The target is the large ribosomal subunit protein uL5 from Planctomycetota, and the binder is a nanobody; residues are numbered sequentially along each chain as shown.

Target sequence: MEKTTKPRLRKIYDEQVRSRLKNDFNLGNVMQIPRLKKITVNMGLGVEAKDKRHLAAHTDELSKITSQKPMLQHARKSAATFKLRQGDPVGLKVTLRGERMWYFLDKLVNVAIPRIRDFNGIKPGFDRRGNFTFGLTDQTIFPEVKIDKVTRQQGMDVCLTISGGSDDLSRAMLEGLGFPLKRKAQAKGKA

Starting nanobody sequence: QVQLVESGGGSVQAGGSLRLSCAASGVTLSTYRLGWFRQAPGKQREFVAAINWLGNVAYYADSVKGRFTITRDNAKNTMYLQMDSLKPEDTAVYYCNAEYVATDDPEYLYWGQGTQVTVSS

The two are predicted to dock like this:
Amino acid sequence: MEKTTKPRLRKIYDEQVRSRLKNDFNLGNVMQIPRLKKITVNMGLGVEAKDKRHLAAHTDELSKITSQKPMLQHARKSAATFKLRQGDPVGLKVTLRGERMWYFLDKLVNVAIPRIRDFNGIKPGFDRRGNFTFGLTDQTIFPEVKIDKVTRQQGMDVCLTISGGSDDLSRAMLEGLGFPLKRKAQAKGKA
Amino acid sequence: QVQLVESGGGSVQAGGSLRLSCAASGVTLSTYRLGWFRQAPGKQREFVAAINWLGNVAYYADSVKGRFTITRDNAKNTMYLQMDSLKPEDTAVYYCNAEYVATDDPEYLYWGQGTQVTVSS
Repeated sequence: MEKTTKPRLRKIYDEQVRSRLKNDFNLGNVMQIPRLKKITVNMGLGVEAKDKRHLAAHTDELSKITSQKPMLQHARKSAATFKLRQGDPVGLKVTLRGERMWYFLDKLVNVAIPRIRDFNGIKPGFDRRGNFTFGLTDQTIFPEVKIDKVTRQQGMDVCLTISGGSDDLSRAMLEGLGFPLKRKAQAKGKA
Repeated sequence: QVQLVESGGGSVQAGGSLRLSCAASGVTLSTYRLGWFRQAPGKQREFVAAINWLGNVAYYADSVKGRFTITRDNAKNTMYLQMDSLKPEDTAVYYCNAEYVATDDPEYLYWGQGTQVTVSS
């Protein structure tokens, strides 16, 4: 029998983070409490998407990383500087919701990010509506990607769509979930 | 009006222990990320430990992992650094700080004045 197990980070959010956000920031309306709605992962391949071998390889990689089949993205306008025509394949996109979203976040924070060399925290990229975007430069930080089968290093953008409309509260939520935002503290200056 | 005051510093022999405290006034620490930094003579201030605003994740410099423990007590508006197995290399002035969790604006980053820790061999 397959029994659905609640994702670890969803449990932490439900049991600790949500109530502390409400209480410590005096949120009277439950709609003000930030909630993770979806995670979007995008691989911008540019001209490499025209090479069927590279496209197939990166599609397989992203499918294994996210446990979900990527959607092929096409150019909306021609860009002569990049030798792109309207309708050309340019990238791969996956939108994660529900349990797959929470499992991916846990893997990202606790498995993949710690494998980044010289990691100093993720620089904040909030959009003034509570959403957060950041980039990864190397797909091999994910254990599903076998290093001996990689012919090309490929980065990706990760967007966390968060309700509530506040960058400040979204930052607090992400810190509570263990998301490794870049630390502000520094050695310079007087004490 | 906001003040962070360190205490618990002093002199101890190598292998000994000290417990530093950082008490706050003029601000409630419950929504702050808290940290300890140190500065040895002639060196730049370096990170020692931090604890997130929920108290569920702590961070340590590699040089102190396994020896130092950071904790917070929101009811007393105070945080602590337990320093065990002290080495002469730990000799420094230790500073606490508090950084508001919801912004990176420097106006919401507070520092204490520091407390001296000296470890003799």

Every structure and every effect on binding described here is computed, from how a structure prediction model judged the interface, and none of it is measured.

Step 1 makes two mutations in the starting sequence, S30N in CDR1 and L54D in CDR2. The pair is predicted to be strongly damaging, so the starting design remains the parent sequence. There, the binder's S30 only grazes the target's R20 and D24, while L54 rests against R20 and G176. With both mutations the model finds no placement it trusts. A likely factor is that aspartate gives up leucine's nonpolar surface, though the pair doesn't separate the two effects.

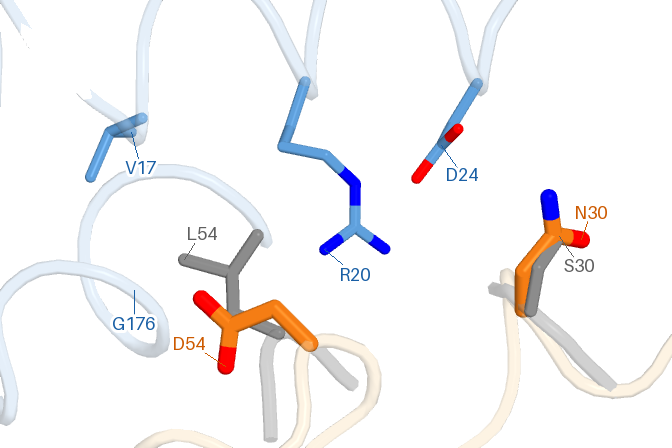
Close-up of L54D and S30N laid onto the earlier design's pose, with the old side chains in gray, the new ones in orange and the target's V17, R20, D24 and G176 in blue. These views use one predicted model apiece and draw its polar contacts as dashes; only those that persist from model to model count as bonds in the text.

Step 2 combines S30A in CDR1 with Y100L in CDR3. The double mutant underperforms the parent sequence in silico, and the parent is kept. S30 makes only marginal contact to begin with, whereas the binder's Y100 sits against the target's F25. The variant has no reliable predicted pose, and the contacts don't settle which mutation matters more.

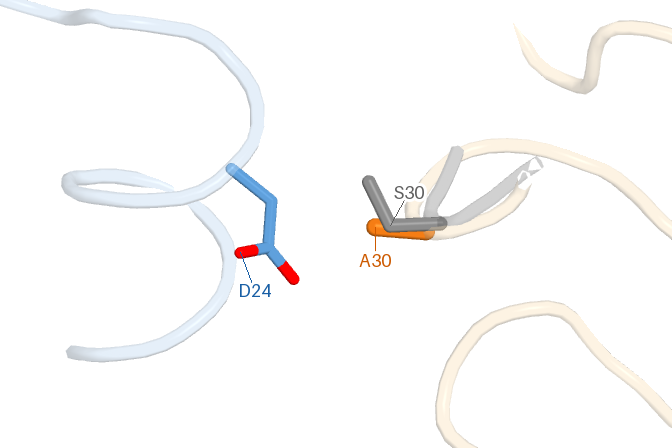
Close-up of S30A, with the target's D24 drawn.

Step 3 returns to position 54 with L54N, alongside Y100P in CDR3. Together they are predicted to impair binding severely, and the parent sequence stands. L54 loses its nonpolar side chain beside the target's R20 and G176, and Y100 loses the aromatic ring that meets F25. Again no dependable pose emerges. Asparagine, like aspartate, is more polar than leucine, which probably suits this spot poorly, but Y100P may contribute too.

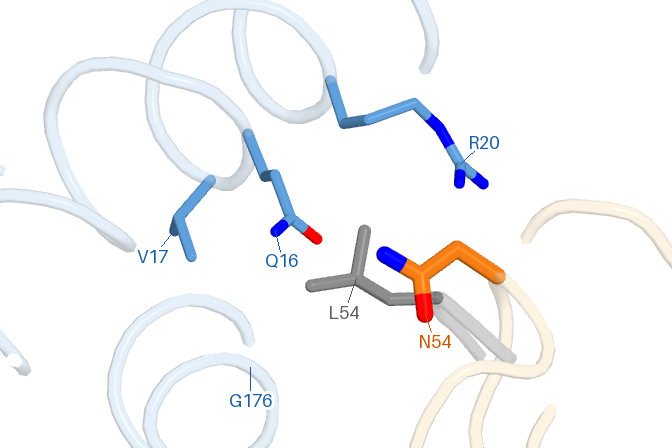
Close-up of L54N laid onto the earlier design's pose, with the target's Q16, V17, R20 and G176 drawn.

Step 4 pairs A50Q with L54D, both in CDR2. Expected affinity drops by a large margin, and the parent sequence is unchanged. A50 has only slight contact with the target's R183, while L54 has the fuller contact with R20 and G176. The model can't place the variant with confidence. L54D has now appeared with two different partners and a heavy predicted loss both times, which points toward position 54 without proving it.

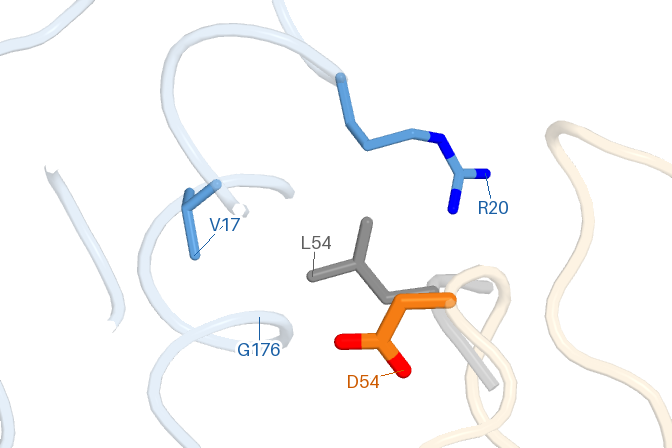
Close-up of L54D laid onto the earlier design's pose, with the target's V17, R20 and G176 drawn.

Step 5 tests N52S in CDR2 with D104E in CDR3. The combination is predicted to impair binding, and the parent sequence carries on. In the parent, the side chain of N52 hydrogen-bonds to the backbone of the target's E175, and D104 lies against K184 while its own backbone bonds to that lysine. The variant's pose is uncertain. D104E keeps the negative charge, so serine's shorter side chain may be part of the problem; the pair leaves this open.

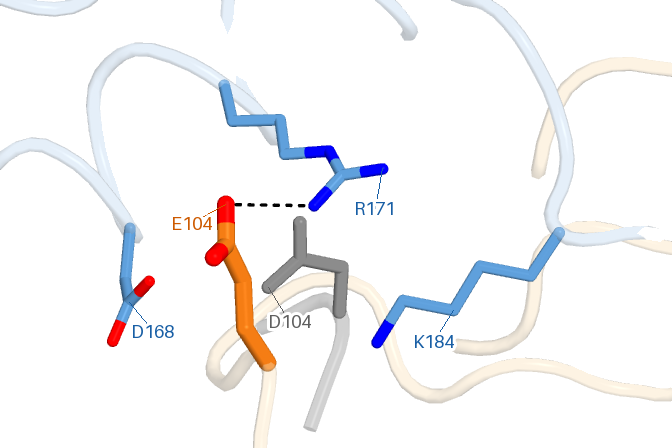
Close-up of D104E, with the target's D168, R171 and K184 drawn.

Step 6 introduces R33P in CDR1 and N56G in CDR2. This is predicted to be highly damaging, and the parent sequence stays. R33 forms a salt bridge with the target's E175, although it also sits near the like-charged R183. The side chain of N56 hydrogen-bonds to the backbone of G176. Proline and glycine offer no polar side chain to replace either link, a plausible reason for the loss, and the predicted pose is no longer trustworthy.

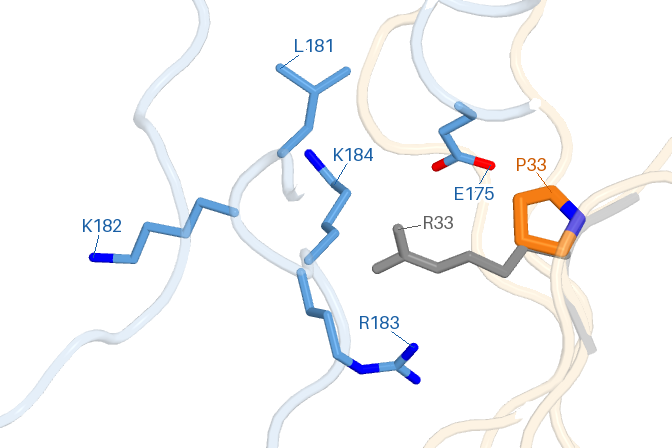
Close-up of R33P laid onto the earlier design's pose, with the target's E175, L181, K182, R183 and K184 drawn.

Step 7 changes two acidic residues of CDR3, with E99L and D104Q. The double mutant is expected to reduce affinity, so it is set aside and the parent sequence remains. Both E99 and D104 lie against the target's K184. Removing two negative charges next to a lysine likely weakens the electrostatic match, though the two losses can't be told apart, and the model gives no firm pose.

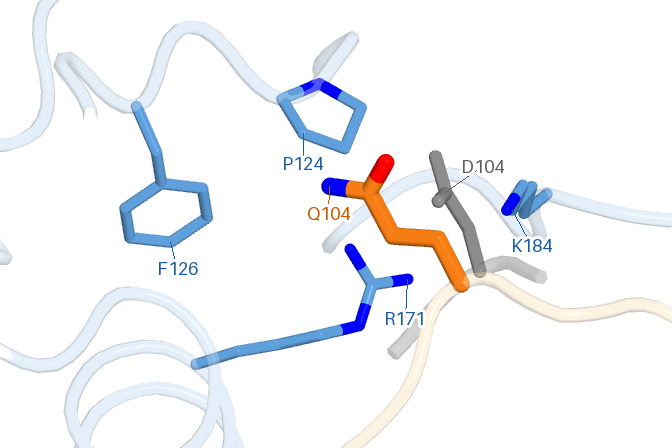
Close-up of D104Q, with the target's P124, F126, R171 and K184 drawn.

Step 8 makes T31R and R33S, both in CDR1. The pair outperforms the parent sequence in silico and becomes the new parent. R31 keeps T31's contact with the target's D24 and F25, and its side chain adds a hydrogen bond to the backbone of D24. S33 trades the salt bridge with E175 for a hydrogen bond to the same residue. It also removes a positive charge from beside R183, which may help. Elsewhere, the binder's E99 gains a salt bridge with R183, while Y100 loses its contact with F25. That contact is evidently not indispensable in the model. The separate shares of T31R and R33S remain unknown.

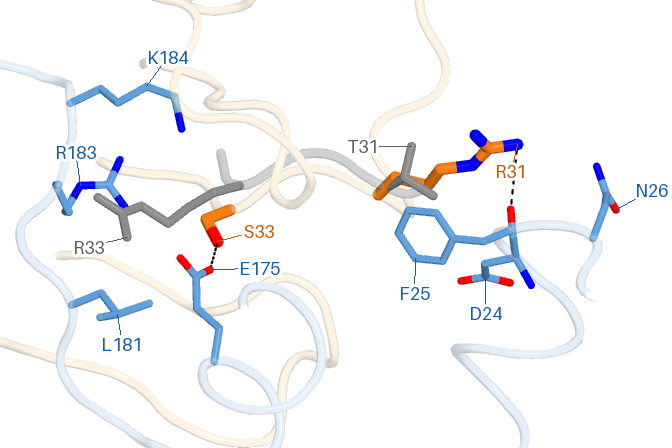
Close-up of R33S and T31R, with the target's D24, F25, N26, E175, L181, R183 and K184 drawn.

Step 9 applies L54I and Y59A, both in CDR2. They are predicted to improve binding, and both are carried forward. I54 touches the same target residues as L54 did: V17, R20 and G176. Y59 only brushes G178 and F179, and A59 has no steady contact at all. Nearby, W53 now reaches E175 and N56 hydrogen-bonds to Q16. Isoleucine preserves the nonpolar character of position 54, but the contacts alone don't say which mutation brings the gain.

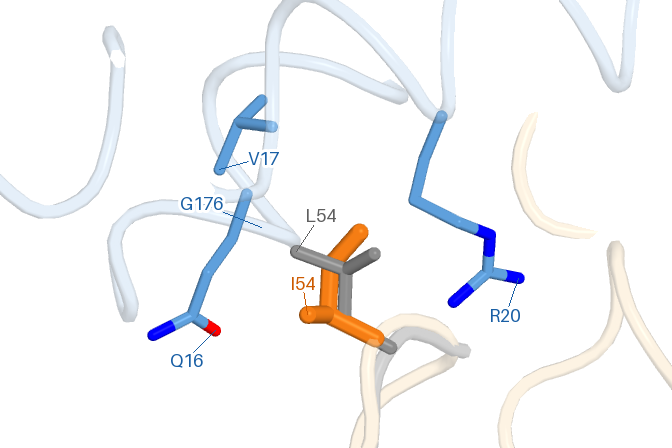
Close-up of L54I, with the target's Q16, V17, R20 and G176 drawn.

Step 10 sets W53E in CDR2 beside V101Y in CDR3. The result is predicted to be severely damaging, and the parent sequence holds. W53 is the broadest contact in CDR2, lying against the target's R20, L21, D24, F25, A172 and E175, while V101 touches A172 and E175. The variant has no credible pose. Glutamate lacks tryptophan's large aromatic surface, a probable contributor, with V101Y's share undetermined.

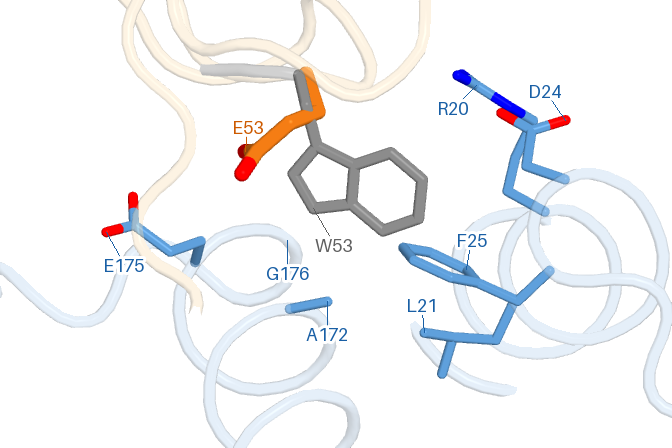
Close-up of W53E laid onto the earlier design's pose, with the target's R20, L21, D24, F25, A172, E175 and G176 drawn.

Step 11 is a single mutation, A59Y, which restores the starting residue in CDR2. It is predicted to be advantageous, and the result is the new parent sequence. A59 makes no steady contact, whereas the side chain of Y59 hydrogen-bonds to the backbone of the target's G178. That added polar contact plausibly accounts for the gain. Because tyrosine is favored over alanine here, the improvement in step 9 more likely came from L54I than from Y59A, although the surroundings may matter.

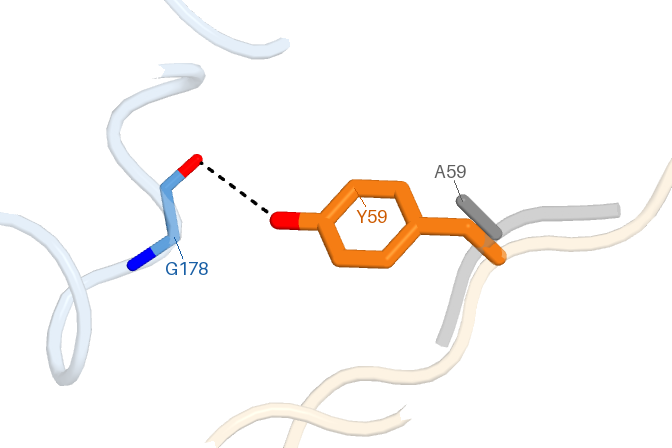
Close-up of A59Y, with the target's G178 drawn.

Step 12 combines I54D in CDR2 with E99Y in CDR3. The variant falls far below the parent sequence in silico, and the parent is retained. The whole binder is predicted to sit elsewhere on the target: D54 forms a salt bridge with R152, and Y99 rests on A79, F82 and L84. In the parent, I54 contacts V17, R20 and G176, and E99 forms salt bridges with R183 and K184. Losing nonpolar surface at one position and negative charge at the other likely weakens the original site.

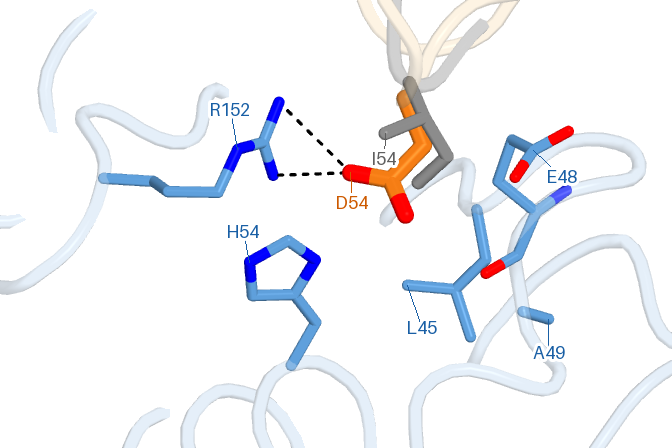
Close-up of I54D, with the old binder laid onto the new pose and the target's L45, E48, A49, H54 and R152 drawn.

Step 13 brings W53F in CDR2 and T103M in CDR3. Expected affinity falls sharply, and the parent sequence is kept. F53 still touches the target's R20, L21 and A172 but no longer D24, F25 or E175. M103 gains contact with R171 and K184, yet its backbone hydrogen bond moves from those residues to D168. Phenylalanine is aromatic but smaller than tryptophan, so reduced coverage is a reasonable inference, with T103M still a possible cause.

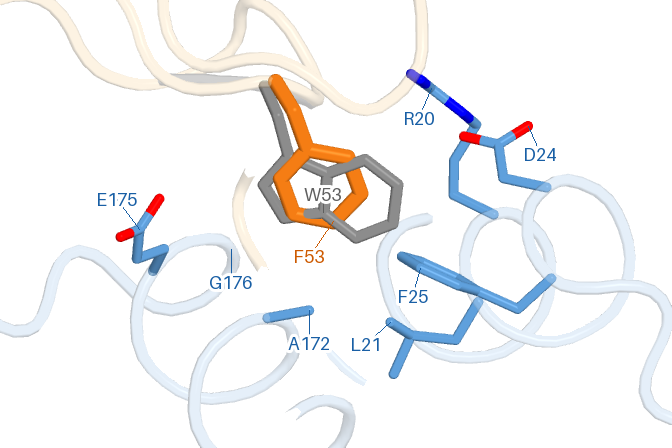
Close-up of W53F, with the target's R20, L21, D24, F25, A172, E175 and G176 drawn.

Step 14 carries L34W in CDR1 and D105Q in CDR3. It is predicted to be strongly damaging, and the parent sequence is unaltered. Neither position does much at the interface: residue 34 only skims the target's R183 before and after, and D105 loses a faint contact with K184. Small rearrangements appear in CDR2, including the loss of W53's backbone hydrogen bond to E175. These contacts don't explain so large a drop.

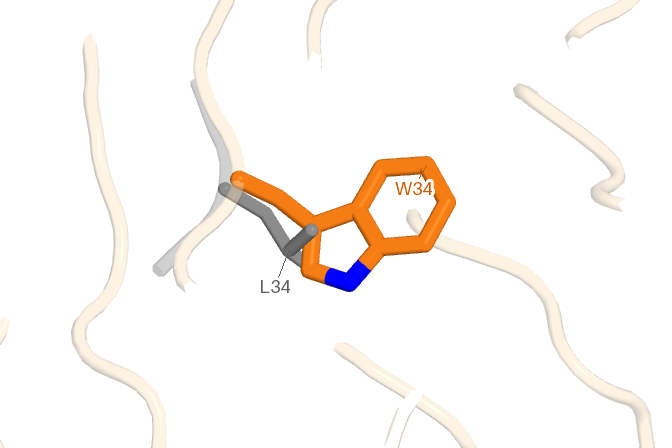
Close-up of L34W, with no target residue close enough to be drawn.

Step 15 joins W53L and N56D, both in CDR2. The pair is predicted to impair binding greatly, so the parent sequence persists. W53 has its wide contact with the target's helices, and the side chain of N56 hydrogen-bonds to Q16. The model offers no convincing pose for the variant. Leucine is nonpolar but much smaller than tryptophan and not aromatic, which may matter, though N56D clouds the reading.

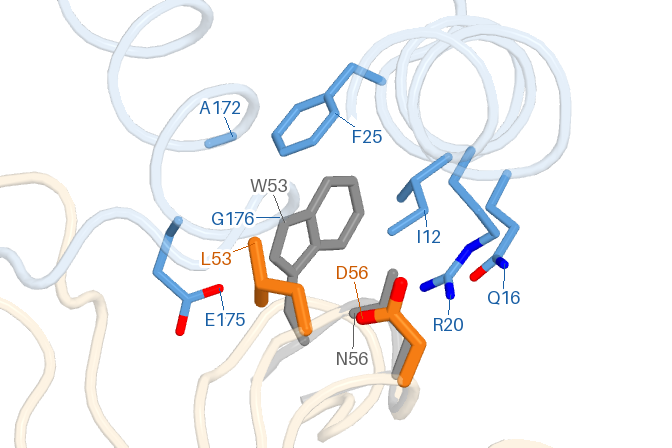
Close-up of W53L and N56D laid onto the earlier design's pose, with the target's I12, Q16, R20, F25, A172, E175 and G176 drawn.

Step 16 tries D104N and L109I in CDR3. The double mutant underperforms in silico, and the parent sequence remains in place. D104 forms a salt bridge with the target's R171 and touches P124; N104 keeps only a hydrogen bond to R171. I109 retains L109's contacts with K184 and A185. The loss of negative charge beside an arginine is the likelier explanation, but L109I isn't ruled out.

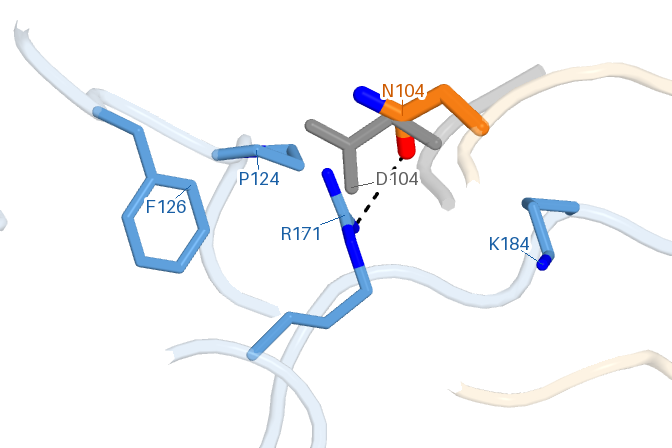
Close-up of D104N, with the target's P124, F126, R171 and K184 drawn.

Step 17 is the single mutation I54T in CDR2. It is predicted to be profoundly damaging, and the parent sequence stays. I54 lies against the target's V17, R20 and G176, and its backbone hydrogen-bonds to R20. The variant yields no pose the model can stand behind. Threonine is smaller and more polar than isoleucine, probably a poor trade here. With no second mutation present, the predicted loss belongs to position 54 itself.

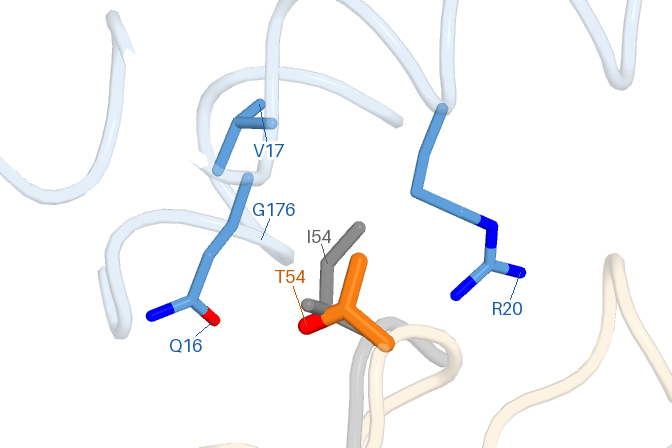
Close-up of I54T laid onto the earlier design's pose, with the target's Q16, V17, R20 and G176 drawn.

The best design overall is therefore the parent sequence set in step 11. It differs from the start by T31R, R33S and L54I, and is predicted to outperform it by a large margin.

Final nanobody sequence: QVQLVESGGGSVQAGGSLRLSCAASGVTLSRYSLGWFRQAPGKQREFVAAINWIGNVAYYADSVKGRFTITRDNAKNTMYLQMDSLKPEDTAVYYCNAEYVATDDPEYLYWGQGTQVTVSS

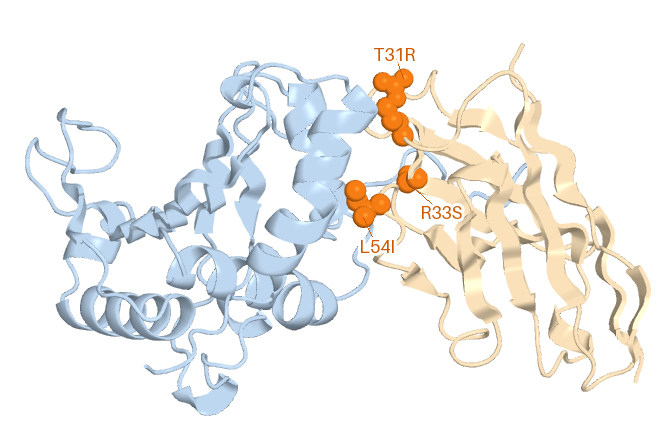
The whole final complex, with the target in pale blue, the binder in pale orange and the side chains that differ from the start as orange spheres.

What does this target want from a binder? The predictions favor a nonpolar residue at position 54, against the target's V17, R20 and G176. Leucine serves, and isoleucine is probably better. Threonine alone is heavily penalized, and every variant with aspartate or asparagine there also fares far worse, though always with a partner mutation.

At position 53, they favor keeping tryptophan, whose broad surface spans R20 to F25 and reaches A172 and E175. Glutamate, phenylalanine and leucine all coincide with large losses, each in a pair. At position 59, tyrosine is preferred to alanine, and that comparison is clean.

CDR3 faces a basic patch formed by the target's R171, R183 and K184, so acidic residues at 99 and 104 look well matched. Replacing them is best avoided, with the caution that each such change came with another. Even glutamate at 104 appears only in a losing pair, so charge alone may not suffice.

In CDR1, arginine at 31 and serine at 33 are favored together, near D24 and E175. Polar side chains at 52 and 56 also seem worth keeping, since they hydrogen-bond to the target, but their separate value is untested. Finally, L34W with D105Q is a reminder that mutations with little direct contact can still carry a large predicted cost.